Biochemist: The target is a nuclear transport factor 2 family protein from Sporichthya: MSEKVRADITEALHRYCRGIDRMDADLIRSVYHSDGYDDHGDVFRGSVEDYITWVLNVLAERFDSTMHTLTNITIEQDGGVAHVESYLIAYHVTKGGGSLKVFGARYVDRFEDRPGAGWRIAHRTLVSEWQTEQTGFVATPPGTAPAARDRTDPSYRRD

The starting minibinder is: MIEEELRKKARELLELLKEQGADKEEIEFAVEAMVRVISRAGKGEISPEDRGMIVFDAMQAGSSSPDYDPAKLRRVIRELLALADELARENR

Structural biologist: Every structure and binding outcome here is predicted from a modeled interface, not measured.

Biochemist: What does the replacement D57E do in the binder?

Structural biologist: It is predicted to impair binding severely. Asp57, on helix 3, forms a salt bridge with the target's Arg62, whereas the glutamate design cannot be placed reliably on the target. The charge is unchanged, so the extra length may be the problem. The starting design remains the running best.

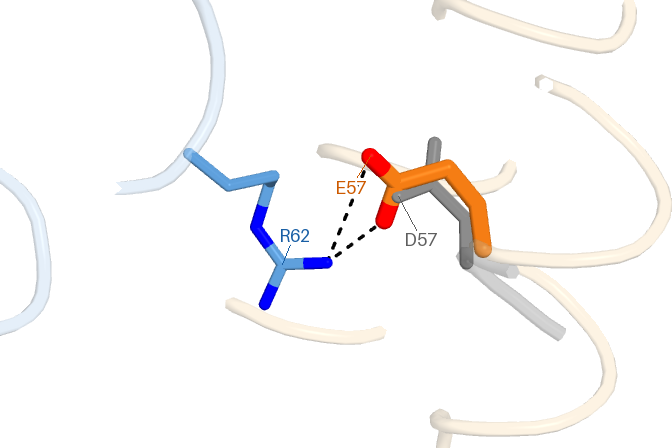
D57E is shown beside target Arg62, with the old side chain in gray, the new one in orange and the target in blue. The close-ups each come from a single predicted structure, whose polar contacts are dashed; the description keeps to bonds found in a majority of the models.

Biochemist: What about F29E, on helix 2?

Structural biologist: Predicted binding is about the same. Glutamate lies against the target's Arg62 as phenylalanine does, so that contact does not seem to require a ring in this design. Phe29 stays.

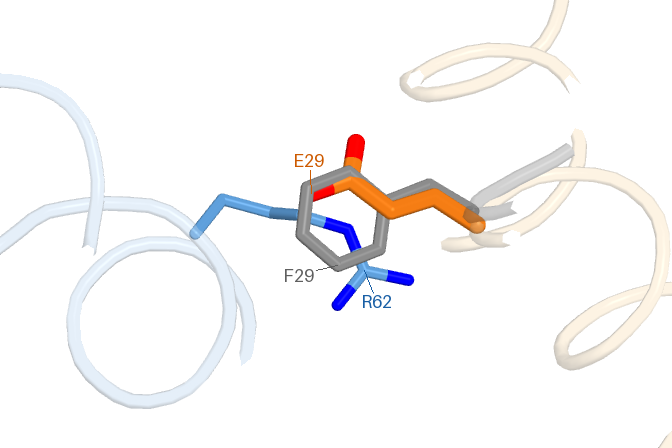
F29E is shown with target Arg62.

Biochemist: How does F56L fare?

Structural biologist: It comes out far behind in the prediction. Phe56, on helix 3, nestles against the target's Val58, Arg62 and Phe63, and with leucine no dependable binding arrangement emerges. The broad ring probably fills this largely nonpolar patch better, and it is retained.

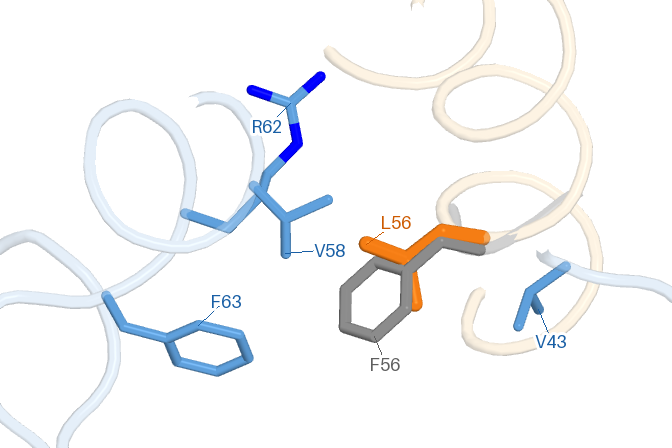
F56L appears among target Val43, Val58, Arg62 and Phe63.

Biochemist: And E49S?

Structural biologist: That is predicted to improve binding. Glu49, on helix 3, rests against the target's Thr53. Serine instead meets the target's Trp54 and hydrogen-bonds to its Asn57, so a short polar group may fit this helical surface more closely. The binder's Arg36 also gains a salt bridge to target Glu61. This design becomes the running best.

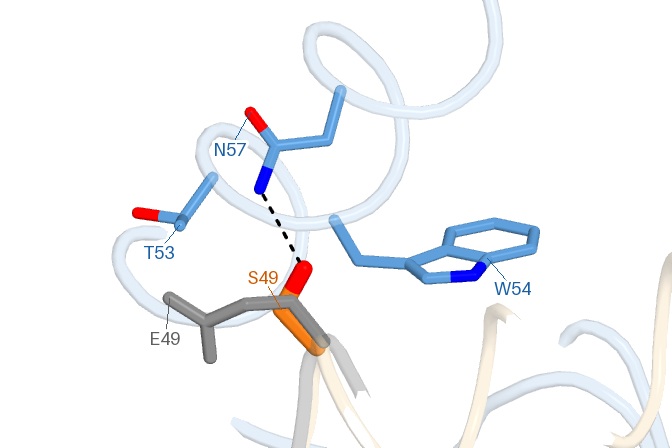
E49S is shown with target Thr53, Trp54 and Asn57.

Biochemist: What happens with M59Y?

Structural biologist: It is computed to be favorable. Met59, on helix 3, has no lasting contact with the target, while tyrosine leans on Asp42 in a target loop and hydrogen-bonds to it. A rigid ring bearing a hydroxyl plausibly suits that acidic residue, since methionine's side chain cannot donate such a bond. Tyr59 joins Ser49 in the running best.

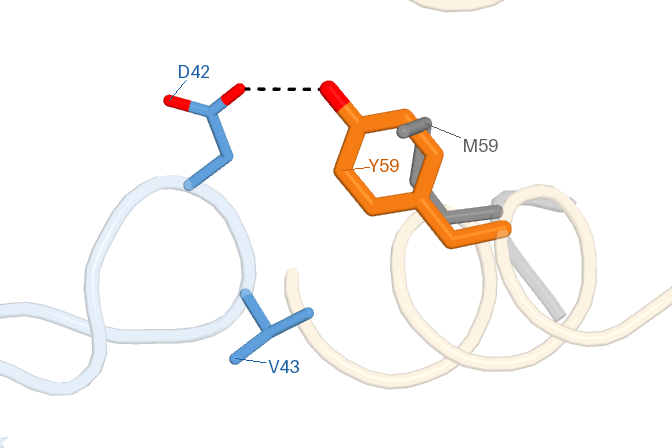
M59Y appears beside target Asp42 and Val43.

Biochemist: What does M53V give?

Structural biologist: A large loss in predicted binding. Met53, on helix 3, stretches along the target's Asn57, Val58, Glu61 and Arg62. Valine only grazes that helix, at Trp54, Val58, Glu61 and Arg62, and is probably too short to fill the space. The binder's Glu32 no longer sits near the similarly charged target Glu61, but any relief is evidently insufficient. Met53 stays.

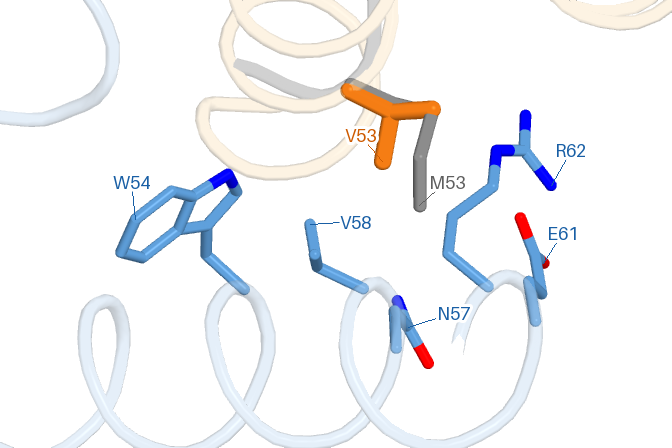
M53V is shown with target Trp54, Asn57, Val58, Glu61 and Arg62.

Biochemist: How does F56L do with Ser49 and Tyr59 present?

Structural biologist: It is computed to be strongly unfavorable here too. In the running best, Phe56 contacts the target's Val58 and Phe63. Leucine keeps Val58 and touches target Val43, but loses Phe63, which suggests that the contact between aromatic rings matters. Phe56 is kept.

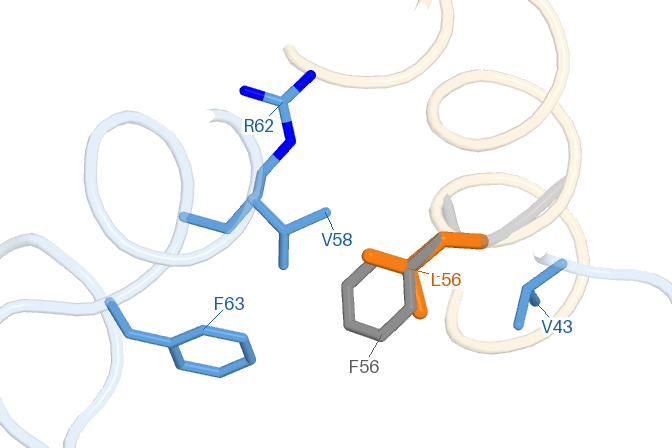
F56L is drawn with target Val43, Val58, Arg62 and Phe63.

Biochemist: What about G52V?

Structural biologist: The design falls far behind in the prediction. Gly52, on helix 3, just brushes the target's Val43 and Trp54, and the valine design has no trustworthy placement. My inference is that the helix passes too close to the target here to accommodate a branched side chain. Glycine stays.

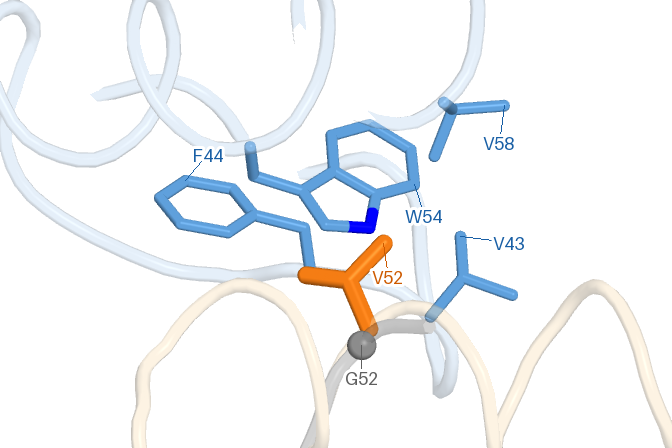
G52V is laid onto the earlier design's pose, beside target Val43, Phe44, Trp54 and Val58.

Biochemist: And R36H, on helix 2?

Structural biologist: The prediction is essentially unchanged. Histidine gives up Arg36's salt bridge to target Glu61 and finds no stable partner, while the binder's Tyr59 loses its close packing with target Asp42. That salt bridge therefore seems dispensable, although the running best keeps Arg36.

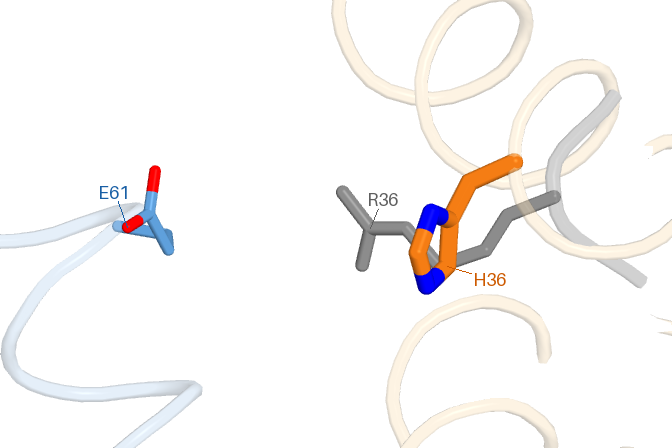
R36H is shown with target Glu61.

Biochemist: What does D57N do?

Structural biologist: It comes out ahead in the prediction. Asp57's salt bridge with target Arg62 gives way to hydrogen bonds with both Glu61 and Arg62 of the target. Unlike glutamate, asparagine preserves aspartate's length, and its neutral amide can donate and accept hydrogen bonds, which may suit neighbors of opposite charge.

Elsewhere, the binder's Glu26 gains salt bridges to target Arg62 and Lys101, and its Phe29 reaches target Glu61. The binder's Glu32 and Met53 lose their interactions with Arg62, so the gain may reflect this wider rearrangement. Asn57 is carried forward.

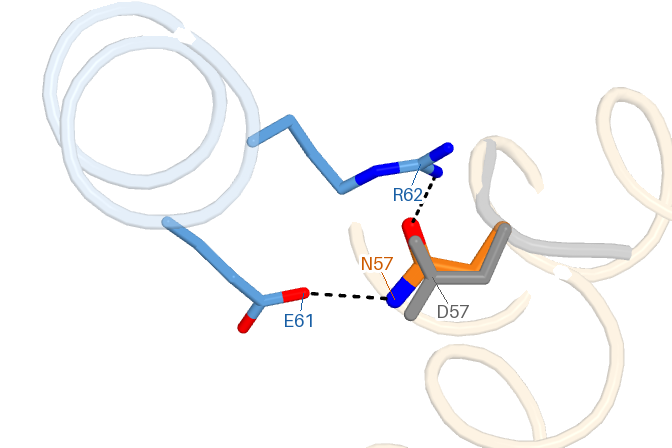
D57N appears beside target Glu61 and Arg62.

Biochemist: How does F29Y compare?

Structural biologist: It is roughly level with the running best in the prediction. Either ring lies against the target's Glu61 and Arg62, so the hydroxyl seems to add little. Contact with target Val43 passes from the binder's Phe56 to its Tyr59. Phe29 remains.

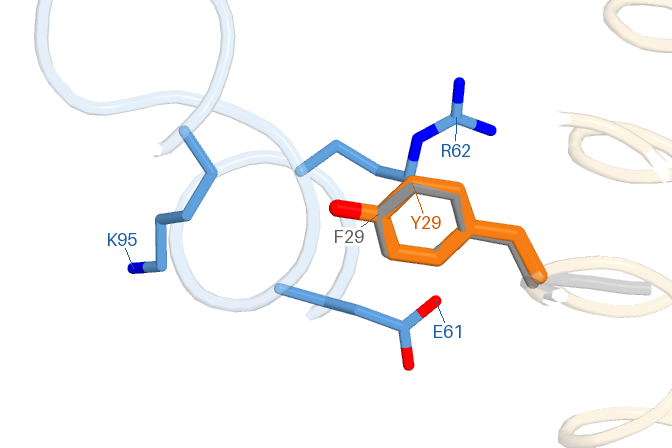
F29Y is shown with target Glu61, Arg62 and Lys95.

Biochemist: What about K8A?

Structural biologist: Predicted binding hardly moves. This position is on helix 1, and neither lysine nor alanine makes a persistent contact with the target, which probably explains the indifference. Lys8 stays.

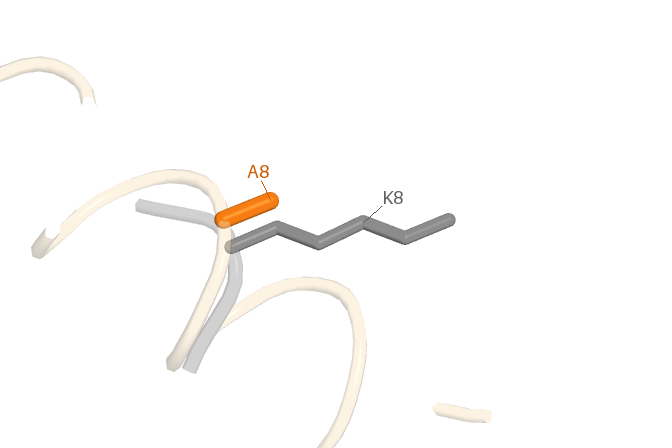
K8A is shown with no target residue close enough to draw.

Biochemist: What happens with Q60N?

Structural biologist: It is predicted to impair binding greatly. Gln60 reaches from helix 3 to the target's strands, hydrogen-bonding to Lys101 and Gln131 and resting on Phe103. Asparagine retains only the bond to Lys101, apparently because the same amide on a shorter stem cannot span the site. The binder's Glu26 also loses its salt bridge to Lys101 and its proximity to target Glu133. Gln60 is retained.

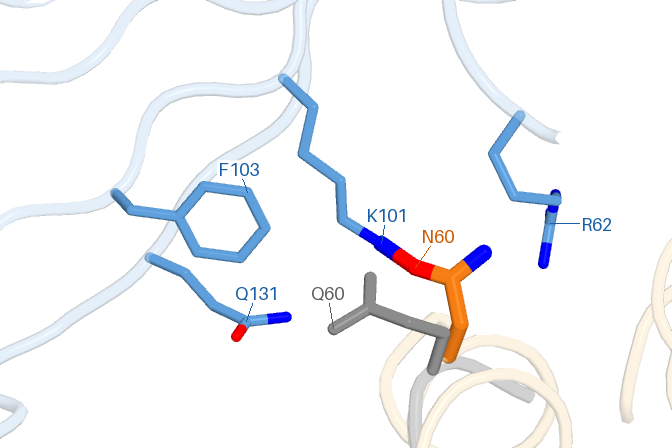
Q60N appears among target Arg62, Lys101, Phe103 and Gln131.

Biochemist: And E26R?

Structural biologist: That replacement is computed to be highly unfavorable. Glu26, on helix 2, pairs with the target's Arg62 and Lys101, though it lies near the target's acidic Glu133. Arginine gains a salt bridge to Glu133 but faces both positive residues, and their repulsion likely dominates. The binder's Gln60 and Ser63 also lose their hydrogen bonds to target Gln131, and Gln60 leaves target Phe103. Glu26 stays.

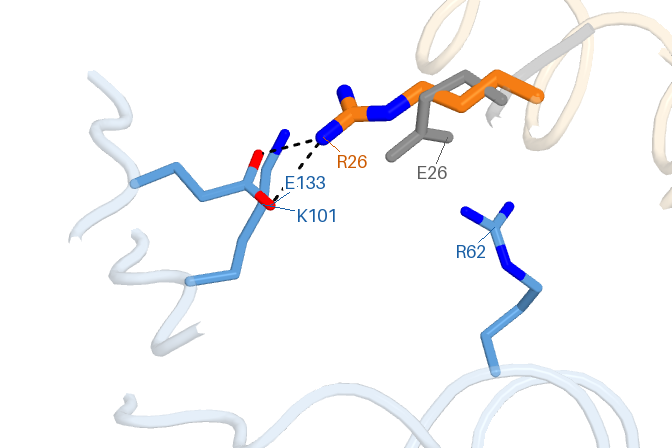
E26R is shown with target Arg62, Lys101 and Glu133.

Biochemist: How does F29M fare?

Structural biologist: It comes out far behind in the prediction. Methionine keeps Phe29's contact with target Arg62 but not with Glu61, and the binder's Glu26 loses its salt bridges to target Arg62 and Lys101. A ring may support the arrangement that appears with Asn57. That would fit the tolerance of tyrosine here and of glutamate in the starting design, which lacks that arrangement. Phe29 is kept.

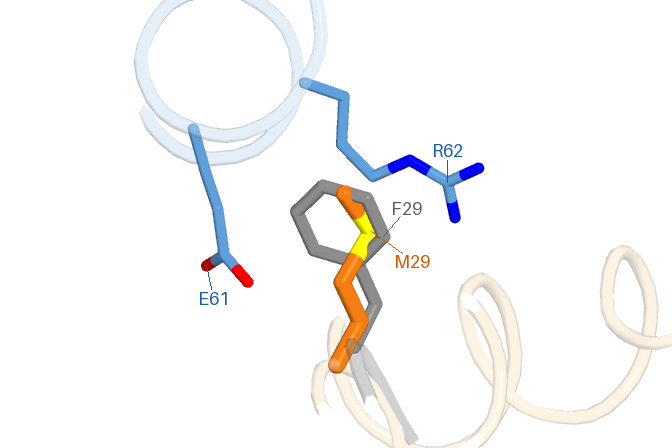
F29M appears beside target Glu61 and Arg62.

Biochemist: Which design is best overall?

Structural biologist: E49S/M59Y/D57N, which has a confidently modeled interface and is predicted to improve binding greatly over the start. Its sequence is: MIEEELRKKARELLELLKEQGADKEEIEFAVEAMVRVISRAGKGEISPSDRGMIVFNAYQAGSSSPDYDPAKLRRVIRELLALADELARENR

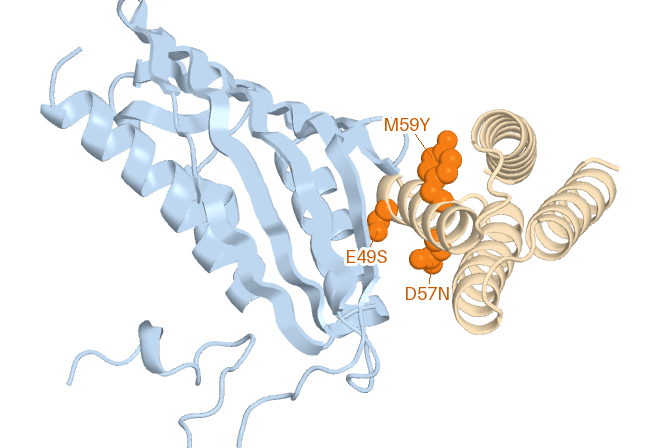
The whole final complex shows the target in pale blue and the binder in pale orange, with the E49S/M59Y/D57N side chains as orange spheres.

Biochemist: What does this target want from a binder?

Structural biologist: The predictions favor an interface carried mainly by the binder's helix 3, with tiny Gly52, long Met53 and aromatic Phe56 fitted against the target surface around Val43, Trp54, Val58 and Phe63. Around that core they favor polar groups of suitable reach: small Ser49 for target Asn57, neutral Asn57 for target Glu61 and Arg62, Tyr59 for target Asp42, and the longer amide of Gln60 for target Lys101 and Gln131. On helix 2, they favor acidic Glu26 facing target Arg62 and Lys101 and, in the final design, an aromatic ring at position 29.

The binder's Lys8 and Arg36 appear less important. The predictions argue against shrinking binder positions 53, 56 or 60, adding bulk at 52, lengthening the acid at 57, placing methionine at 29, or putting a positive charge at 26.